The target is a type II toxin-antitoxin mRNA interferase toxin of the RelE/StbE family, from candidate phyla bacteria: MQVSFSPQFIRLFRKLPSALQEEALEKIEVFKDASNHQQLKVHKLKGELKNCYSFSVNYQYRILFLYFDKRKTEAVLLTVGDHDVYRGQ

The starting binder is a 122-residue nanobody (VHH): EVQLLESGGGLVQPGGSLRLSCAASGFTFDDYGMSWVRQAPGKGPEWVSGIHWNGDSTYYADSVKGRFTISRDNSKNTLYLQMNSLRAEDTAVYYCAKGGFYPSGGHRYDYRGQGTLVTVSS

Predicted structure:
């Protein structure tokens, strides 16, 4: 599947420490293959984020995204961060 | 065959407004997210705005946020860009594109129209 980066994601990603940037890029490559989505703990969010999904970068950090098309062939990355990522900052 | 036809460009003074349209055919329009991309003379393409397939979520480049509004009418297979408070730096050919923002390729914009020219000048 294809992955796009939102302007907000790019700004947040650039603020991450280098080691975390490398880890996030590795997980984004893993995420492009939908057969890996279980291991990344991909799940749909609830509440105000009900159209959004997340996947794990590591124990502490997650990436929020949405599917840009109905058939889930393209994802747009929205934010990256720790547990505060769900607050829509 | 995917076909996208942009219209609504023209010459406008700084501070003015324009509304761009994009007529889509050759694919199931409401299955896909859509984008506006612009290209100023001598520069590469710059993503401007994107909209989710059902219209619920919209995204903007920082340079246009608050001034431009993307919208779609799935019953008419049409994408729109309302451009307000136009500036000289908004001068470009504007394209609609099938799909999202791809910072690493360029070939993703293969599914774009021939464009409509917007000139912002005193």
């Amino acid at each position: 599947m294809q992955v796009s980066f939102s302007p907000q994601f790019i700004r947040l990603f650039r603020k991450l420490p280098s080691a975390l940037q490398e880890e996030a890029l590795e997980k984004i490559e893993v995420f492009k293959d939908a057969s890996n989505h279980q291991q990344l703990k991909v799940h749909k969010l609830k509440g105000e984020l009900k159209n959004c999904y997340s996947f794990s970068v590591n124990y502490q950090y997650r990436i929020l995204f949405l599917y840009f098309d109905k058939r889930k062939t393209e994802a747009v990355l929205l934010t990256v961060g720790d547990h505060d990522v769900y607050r829509g900052q | 065959e995917v076909q996208l036809l942009e219209s609504g460009g023209g010459l406008v003074q700084p501070g003015g407004s324009l509304r761009l349209s994009c007529a889509a055919s050759g694919f199931t329009f409401d299955d896909y997210g859509m984008s506006w991309v612009r290209q100023a003379p001598g520069k590469g393409p710059e993503w401007v705005s994107g909209i989710h397939w059902n219209g619920d979520s919209t995204y903007y480049a920082d340079s246009v946020k608050g001034r431009f509004t993307i919208s779609r009418d799935n019953s008419k297979n049409t994408l729109y860009l309302q451009m307000n408070s136009l500036r000289a730096e908004d001068t470009a050919v504007y394209y609609c594109a099938k799909g999202g923002f791809y910072p690493s390729g360029g070939h993703r914009y293969d599914y774009r129209g021939q464009g409509t020219l917007v000139t912002v000048s005193s």

The site spans several target strands, with adjoining loops and a helix. Residues are numbered sequentially along each chain, not by an antibody scheme. In the binder's CDR1, D31 and G33 make backbone-to-backbone hydrogen bonds with target K70 and F68, respectively; D31 also forms a salt bridge with K70, and Y32 rests against target D69. In CDR2, H52 touches target L66 and hydrogen-bonds to the backbone of Y67, W53 lies against D69 and K70, and Y59 covers L66 and L78. In CDR3, the G100 backbone hydrogen-bonds to target E74, and F101 meets S6. Framework W47 sits against target P7, while framework D62 pairs with R11.

All structures and binding effects here are computed predictions, and experiments might show something different. Each design is compared with the reference, the best design so far, which at first is the starting binder.

The D31->G + W53->Y design is predicted to leave the interaction with the target about as it was. Glycine gives up the salt bridge to target K70 but keeps the backbone bond. Tyrosine covers target D69 and K70 as tryptophan does, and gains a backbone bond to F68. Loss and gain may cancel, and the reference stays.

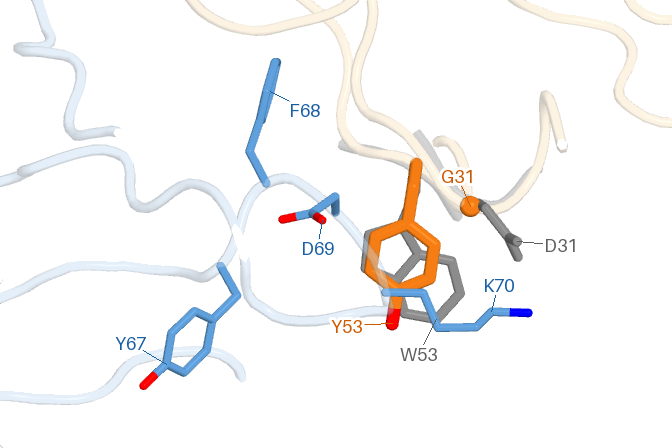
W53->Y and D31->G beside target Y67, F68, D69 and K70, with old side chains gray, new ones orange and target residues blue. Here and below, any dashes link polar atoms that lie close in one sampled model; the text counts only contacts that most of the models share.

In the Y32->W + G33->E + G100->I variant, the modelled interaction is weakened. The original residues engage target D69, F68 and E74, but the variant cannot be placed reliably. Replacing two interface glycines may crowd the backbone contacts, though no single mutation can be blamed.

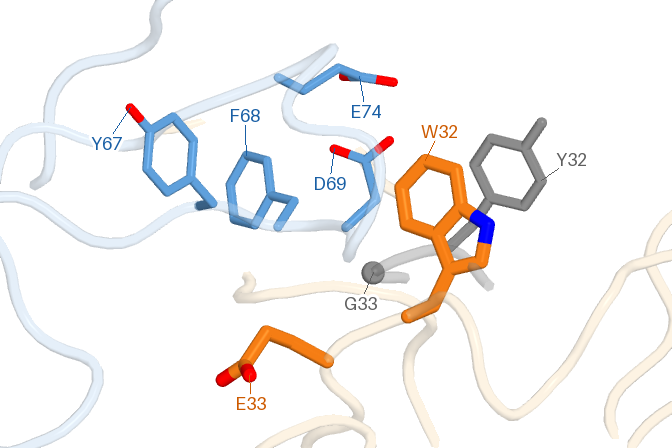
Y32->W and G33->E with target Y67, F68, D69 and E74.

The predicted effect of G105->Y on binding, judged against the reference, is neutral. This CDR3 glycine has no stable contact, and tyrosine only grazes target K32, apparently burying too little surface to matter.

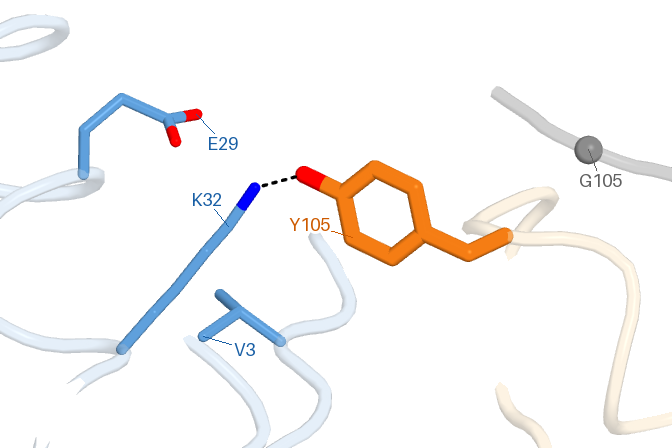
G105->Y with target V3, E29 and K32.

Carrying G100->H, the binder forms an interaction expected to roughly match that of the reference. Histidine keeps the backbone bond to target E74 and adds packing against S4, F68 and V76, while binder Y59 also reaches F68. There is evidently room for a side chain here, but the added contacts bring no clear benefit, and glycine is retained.

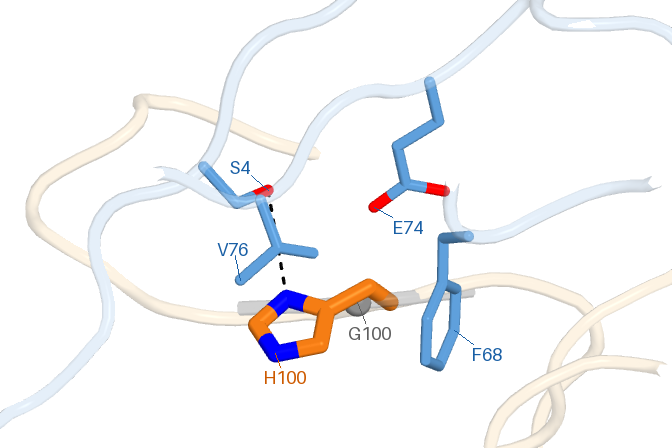
G100->H with target S4, F68, E74 and V76.

The predicted grip of the D31->H + Y32->I variant loosens. Histidine keeps the backbone bond to target K70 but trades the salt bridge for packing, and isoleucine only brushes F68 and D69. Binder Y59 exchanges target L66 for F68. Since an earlier design tolerates losing that salt bridge, removal of the Y32 ring is a plausible cause, though it is not tested alone.

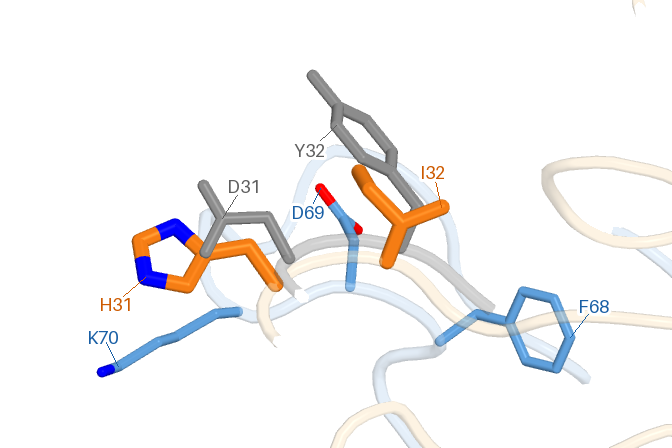
D31->H and Y32->I with target F68, D69 and K70.

The thing to know about I51->E + Y102->S + R108->H is that it leaves the computed interaction essentially alone. Before and after, these positions merely skim target F68, S4 and Q2, respectively, which may explain their tolerance. Position 108 loses a faint contact with target E74, and binder W53 gains packing against F68. The starting binder remains the reference.

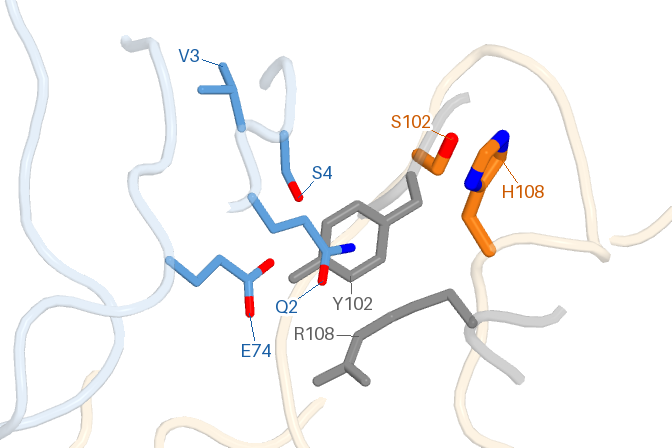
Y102->S and R108->H with target Q2, V3, S4 and E74.

In the G33->A + G100->E variant, the predicted interaction is weakened. Alanine keeps the backbone bond to target F68 and adds packing there, but glutamate loses the bond to E74, perhaps because the two acids repel. The binder shifts: W53 gains target Y67 and F68, and D56 hydrogen-bonds to N51, while W47 leaves P7 and Y59 leaves L78. Either mutation could drive the movement.

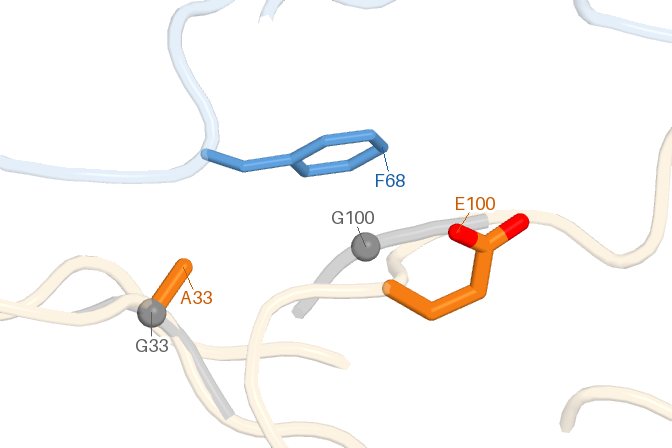
G33->A and G100->E near target F68, with the old binder laid onto the new pose.

The expected effect of H52->S + W53->F + G100->L is a reduction in binding. In the reference, the two CDR2 residues span target L66, Y67, D69 and K70, and G100 bonds to E74. The variant has no dependable pose, so contacts cannot explain the loss.

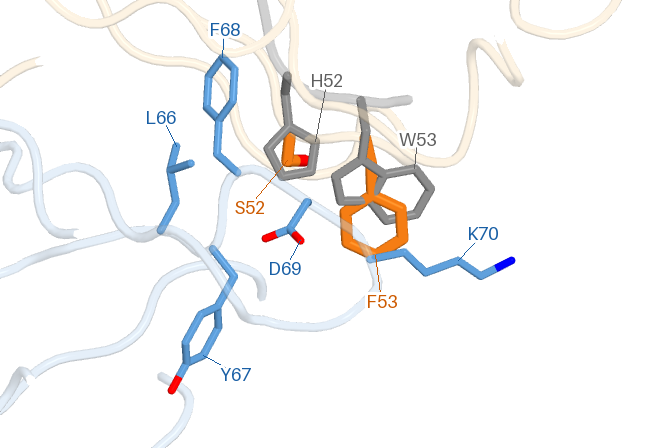
W53->F and H52->S with target L66, Y67, F68, D69 and K70.

Carrying H52->A + F101->Y + P103->V, the binder is predicted to interact more strongly than the reference does. Alanine surrenders histidine's contact with target L66 and its hydrogen bond to Y67, yet binder W53 gains a backbone bond to F68, and Y59 gains F68 and V76. In CDR3, position 101 moves from target S6 to F5, where V103 joins it; proline had no stable contact. The smaller residue at 52 may let its neighbours settle closer, but the mutations share the credit. This design becomes the reference.

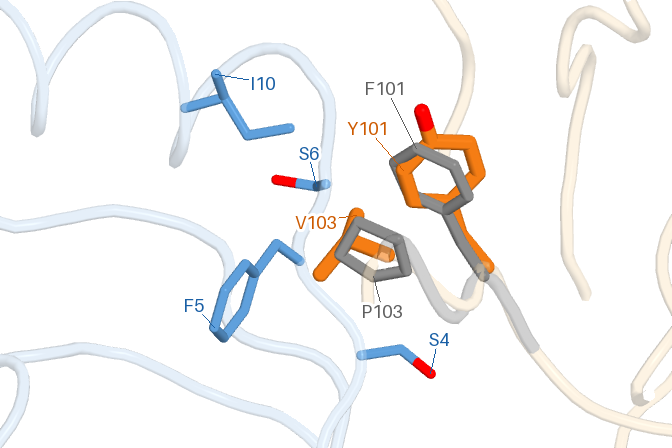
F101->Y and P103->V with target S4, F5, S6 and I10.

The modelled grip of the Y59->F variant tightens. The CDR2 ring keeps target F68, V76 and L78 and adds L66. Only a hydroxyl has been removed, which suggests that this hydrophobic patch poorly accommodates a polar group, costly to bury without a hydrogen-bond partner. F59 is carried into the new reference.

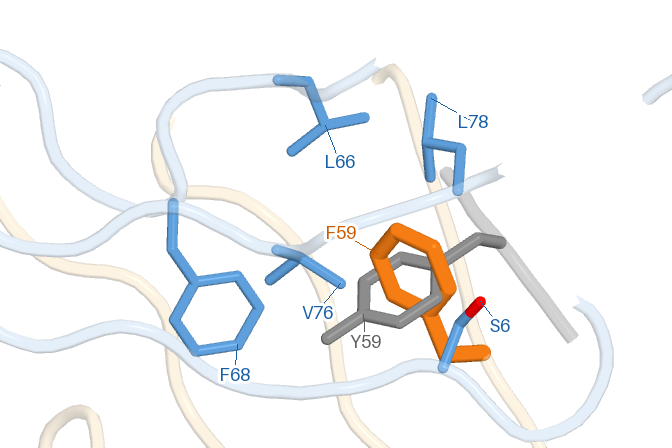
Y59->F with target S6, L66, F68, V76 and L78.

On this background, G105->Y leaves the predicted interaction about the same. Where glycine makes no lasting contact, tyrosine now lies against target F5. The contacts do not explain why this brings no gain, and the mutation is not kept.

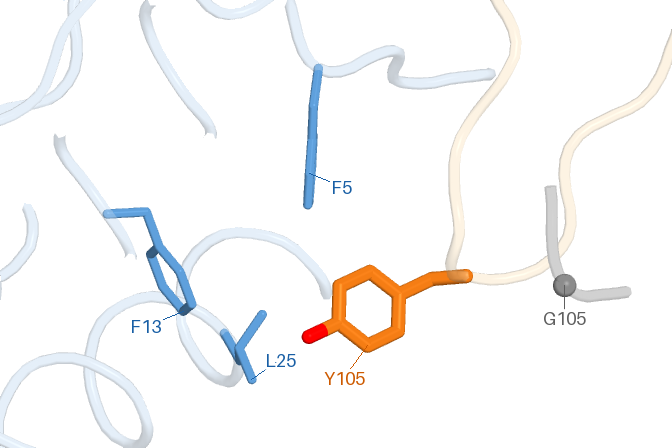
G105->Y with target F5, F13 and L25, the old binder laid onto the new pose.

In the D31->S + G50->F variant, the computed interaction is greatly weakened. In the current reference, D31 holds target K70 through packing and a backbone bond and forms a salt bridge with R71, while G50 in CDR2 just reaches F68. No trustworthy pose emerges for the variant. A bulky ring at 50 might collide with target F68 or disturb the nanobody itself, but its effect cannot be separated from that of serine.

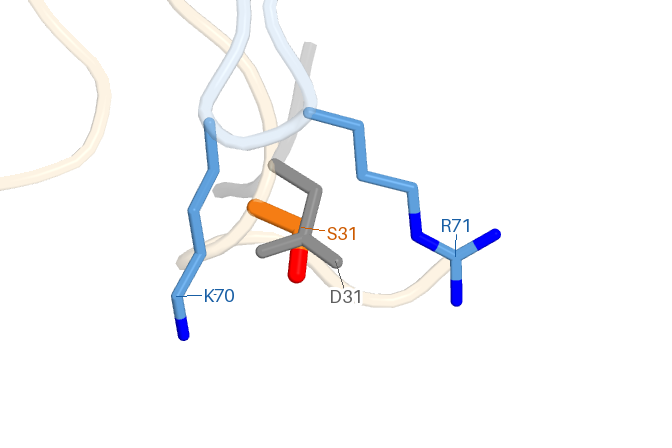
D31->S with target K70 and R71.

The predicted effect of G33->A + Y101->F, judged against the reference, is a reduction in binding. Alanine touches target F68 but loses the backbone bond to it. In the reference, Y101 contacts target S4, S6, F68 and V76, with backbone bonds to S4 and E74; phenylalanine loses the S6 contact and the S4 bond. New contacts from binder A52 to F68, and from R108 to Q2 and E74, the last a salt bridge, do not compensate. The missing backbone bonds offer a plausible explanation.

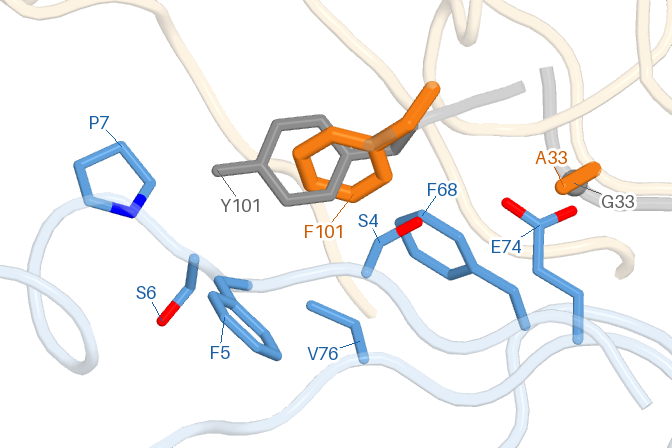
Y101->F and G33->A with target S4, F5, S6, P7, F68, E74 and V76.

Carrying M34->Y + F59->I + Y101->E, the binder forms a modelled interaction that about matches the reference. Position 34 in CDR1 stays at the fringe of target F68. Isoleucine keeps target V76 and L78 but releases L66 and F68, and glutamate holds none of the contacts of Y101. Binder A52 gains F68, while D31 loses its bridge to R71. The contacts do not explain why so much loss is tolerated, and the reference is unchanged.

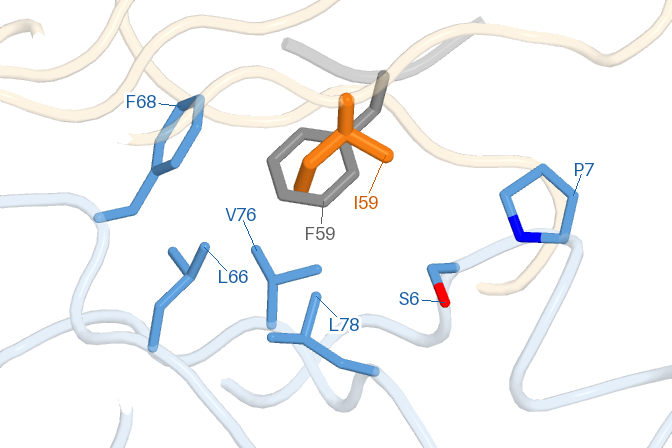
F59->I with target S6, P7, L66, F68, V76 and L78.

The grip of the N54->I + D56->G variant is predicted to tighten. Neither CDR2 position does much directly: a glancing contact with target N51 passes from 56 to 54. Nearby, binder A52 settles against target F68 and W53 gains a hydrogen bond to the D69 backbone, although D31 loses its bridge to R71. The benefit is probably indirect, perhaps through the shape of the loop. Both mutations enter the reference.

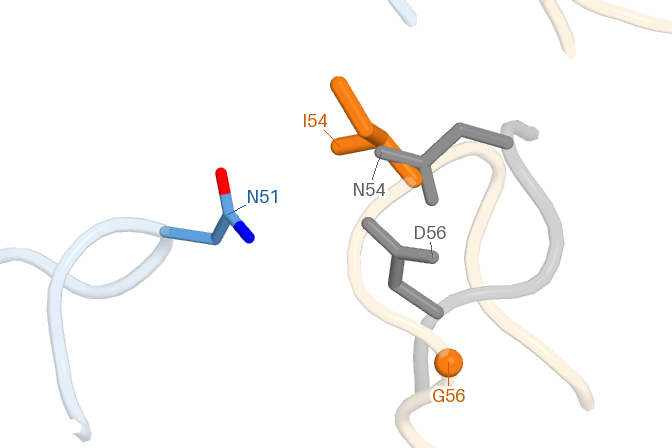
D56->G and N54->I with target N51.

The thing to know about F59->Y is that it greatly weakens the predicted interaction. Phenylalanine here touches target S6, L66, F68, V76 and L78, whereas tyrosine retains only F68 and V76. The reversal supports the inference that the hydroxyl keeps the ring from seating fully on the hydrophobic patch, and F59 stays.

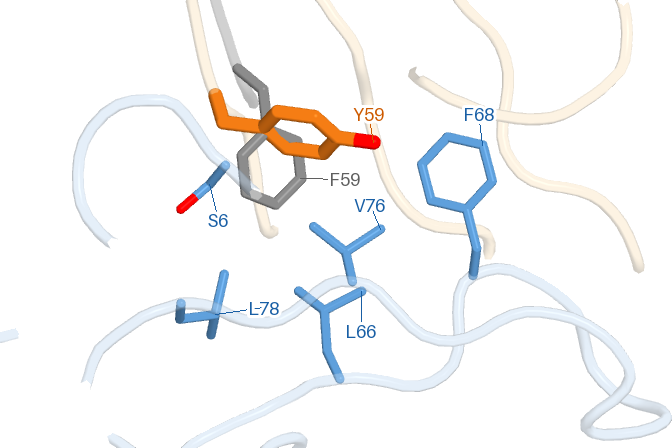
F59->Y with target S6, L66, F68, V76 and L78.

The best design overall carries H52->A + N54->I + D56->G + Y59->F + F101->Y + P103->V. It is predicted to bind far better than the starting nanobody, and its interface is modelled with confidence.

Its sequence is: EVQLLESGGGLVQPGGSLRLSCAASGFTFDDYGMSWVRQAPGKGPEWVSGIAWIGGSTFYADSVKGRFTISRDNSKNTLYLQMNSLRAEDTAVYYCAKGGYYVSGGHRYDYRGQGTLVTVSS

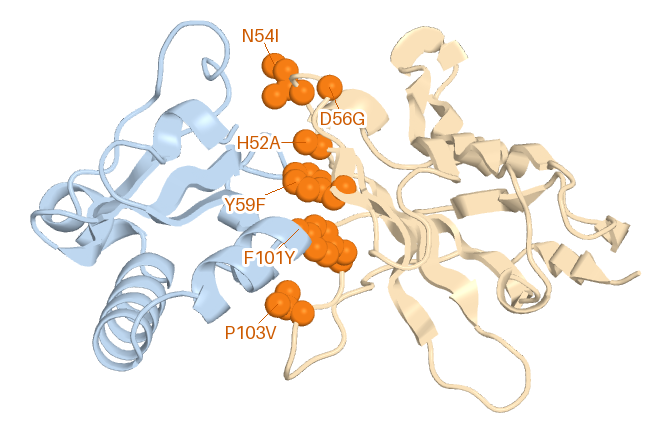
The whole final complex, with the target pale blue, the binder pale orange and side chains that differ from the start as orange spheres.

Against this target, the predictions most clearly favor a nonpolar side chain at binder position 59, over target L66, F68, V76 and L78. Phenylalanine outperforms tyrosine in both direct comparisons, and isoleucine is tolerated in one combination. Along the target's F68 to K70 loop, they favor backbone hydrogen bonds from binder positions 31, 33 and 53, with glycine at 33 and an aromatic residue at 53. The salt bridges of binder D31 appear dispensable.

Other preferences rest on grouped mutations: I54 with G56, and a small A52 with Y101 and V103. The last two lie against the target strand around S4, although Y101 can be lost in one combination without clear cost. Framework W47 and D62 keep their contacts with target P7 and R11, and binder K65 brings a like charge close to R11, but none of these is tested.

The predictions argue against a hydroxyl on the ring at 59. Less certainly, because the mutations come in combinations, they disfavor replacing Y32 or G33, adding bulk at 50, and putting isoleucine, leucine or glutamate at 100, where glycine and histidine both serve. Extra contact alone, as with tyrosine at 105, brings no predicted reward.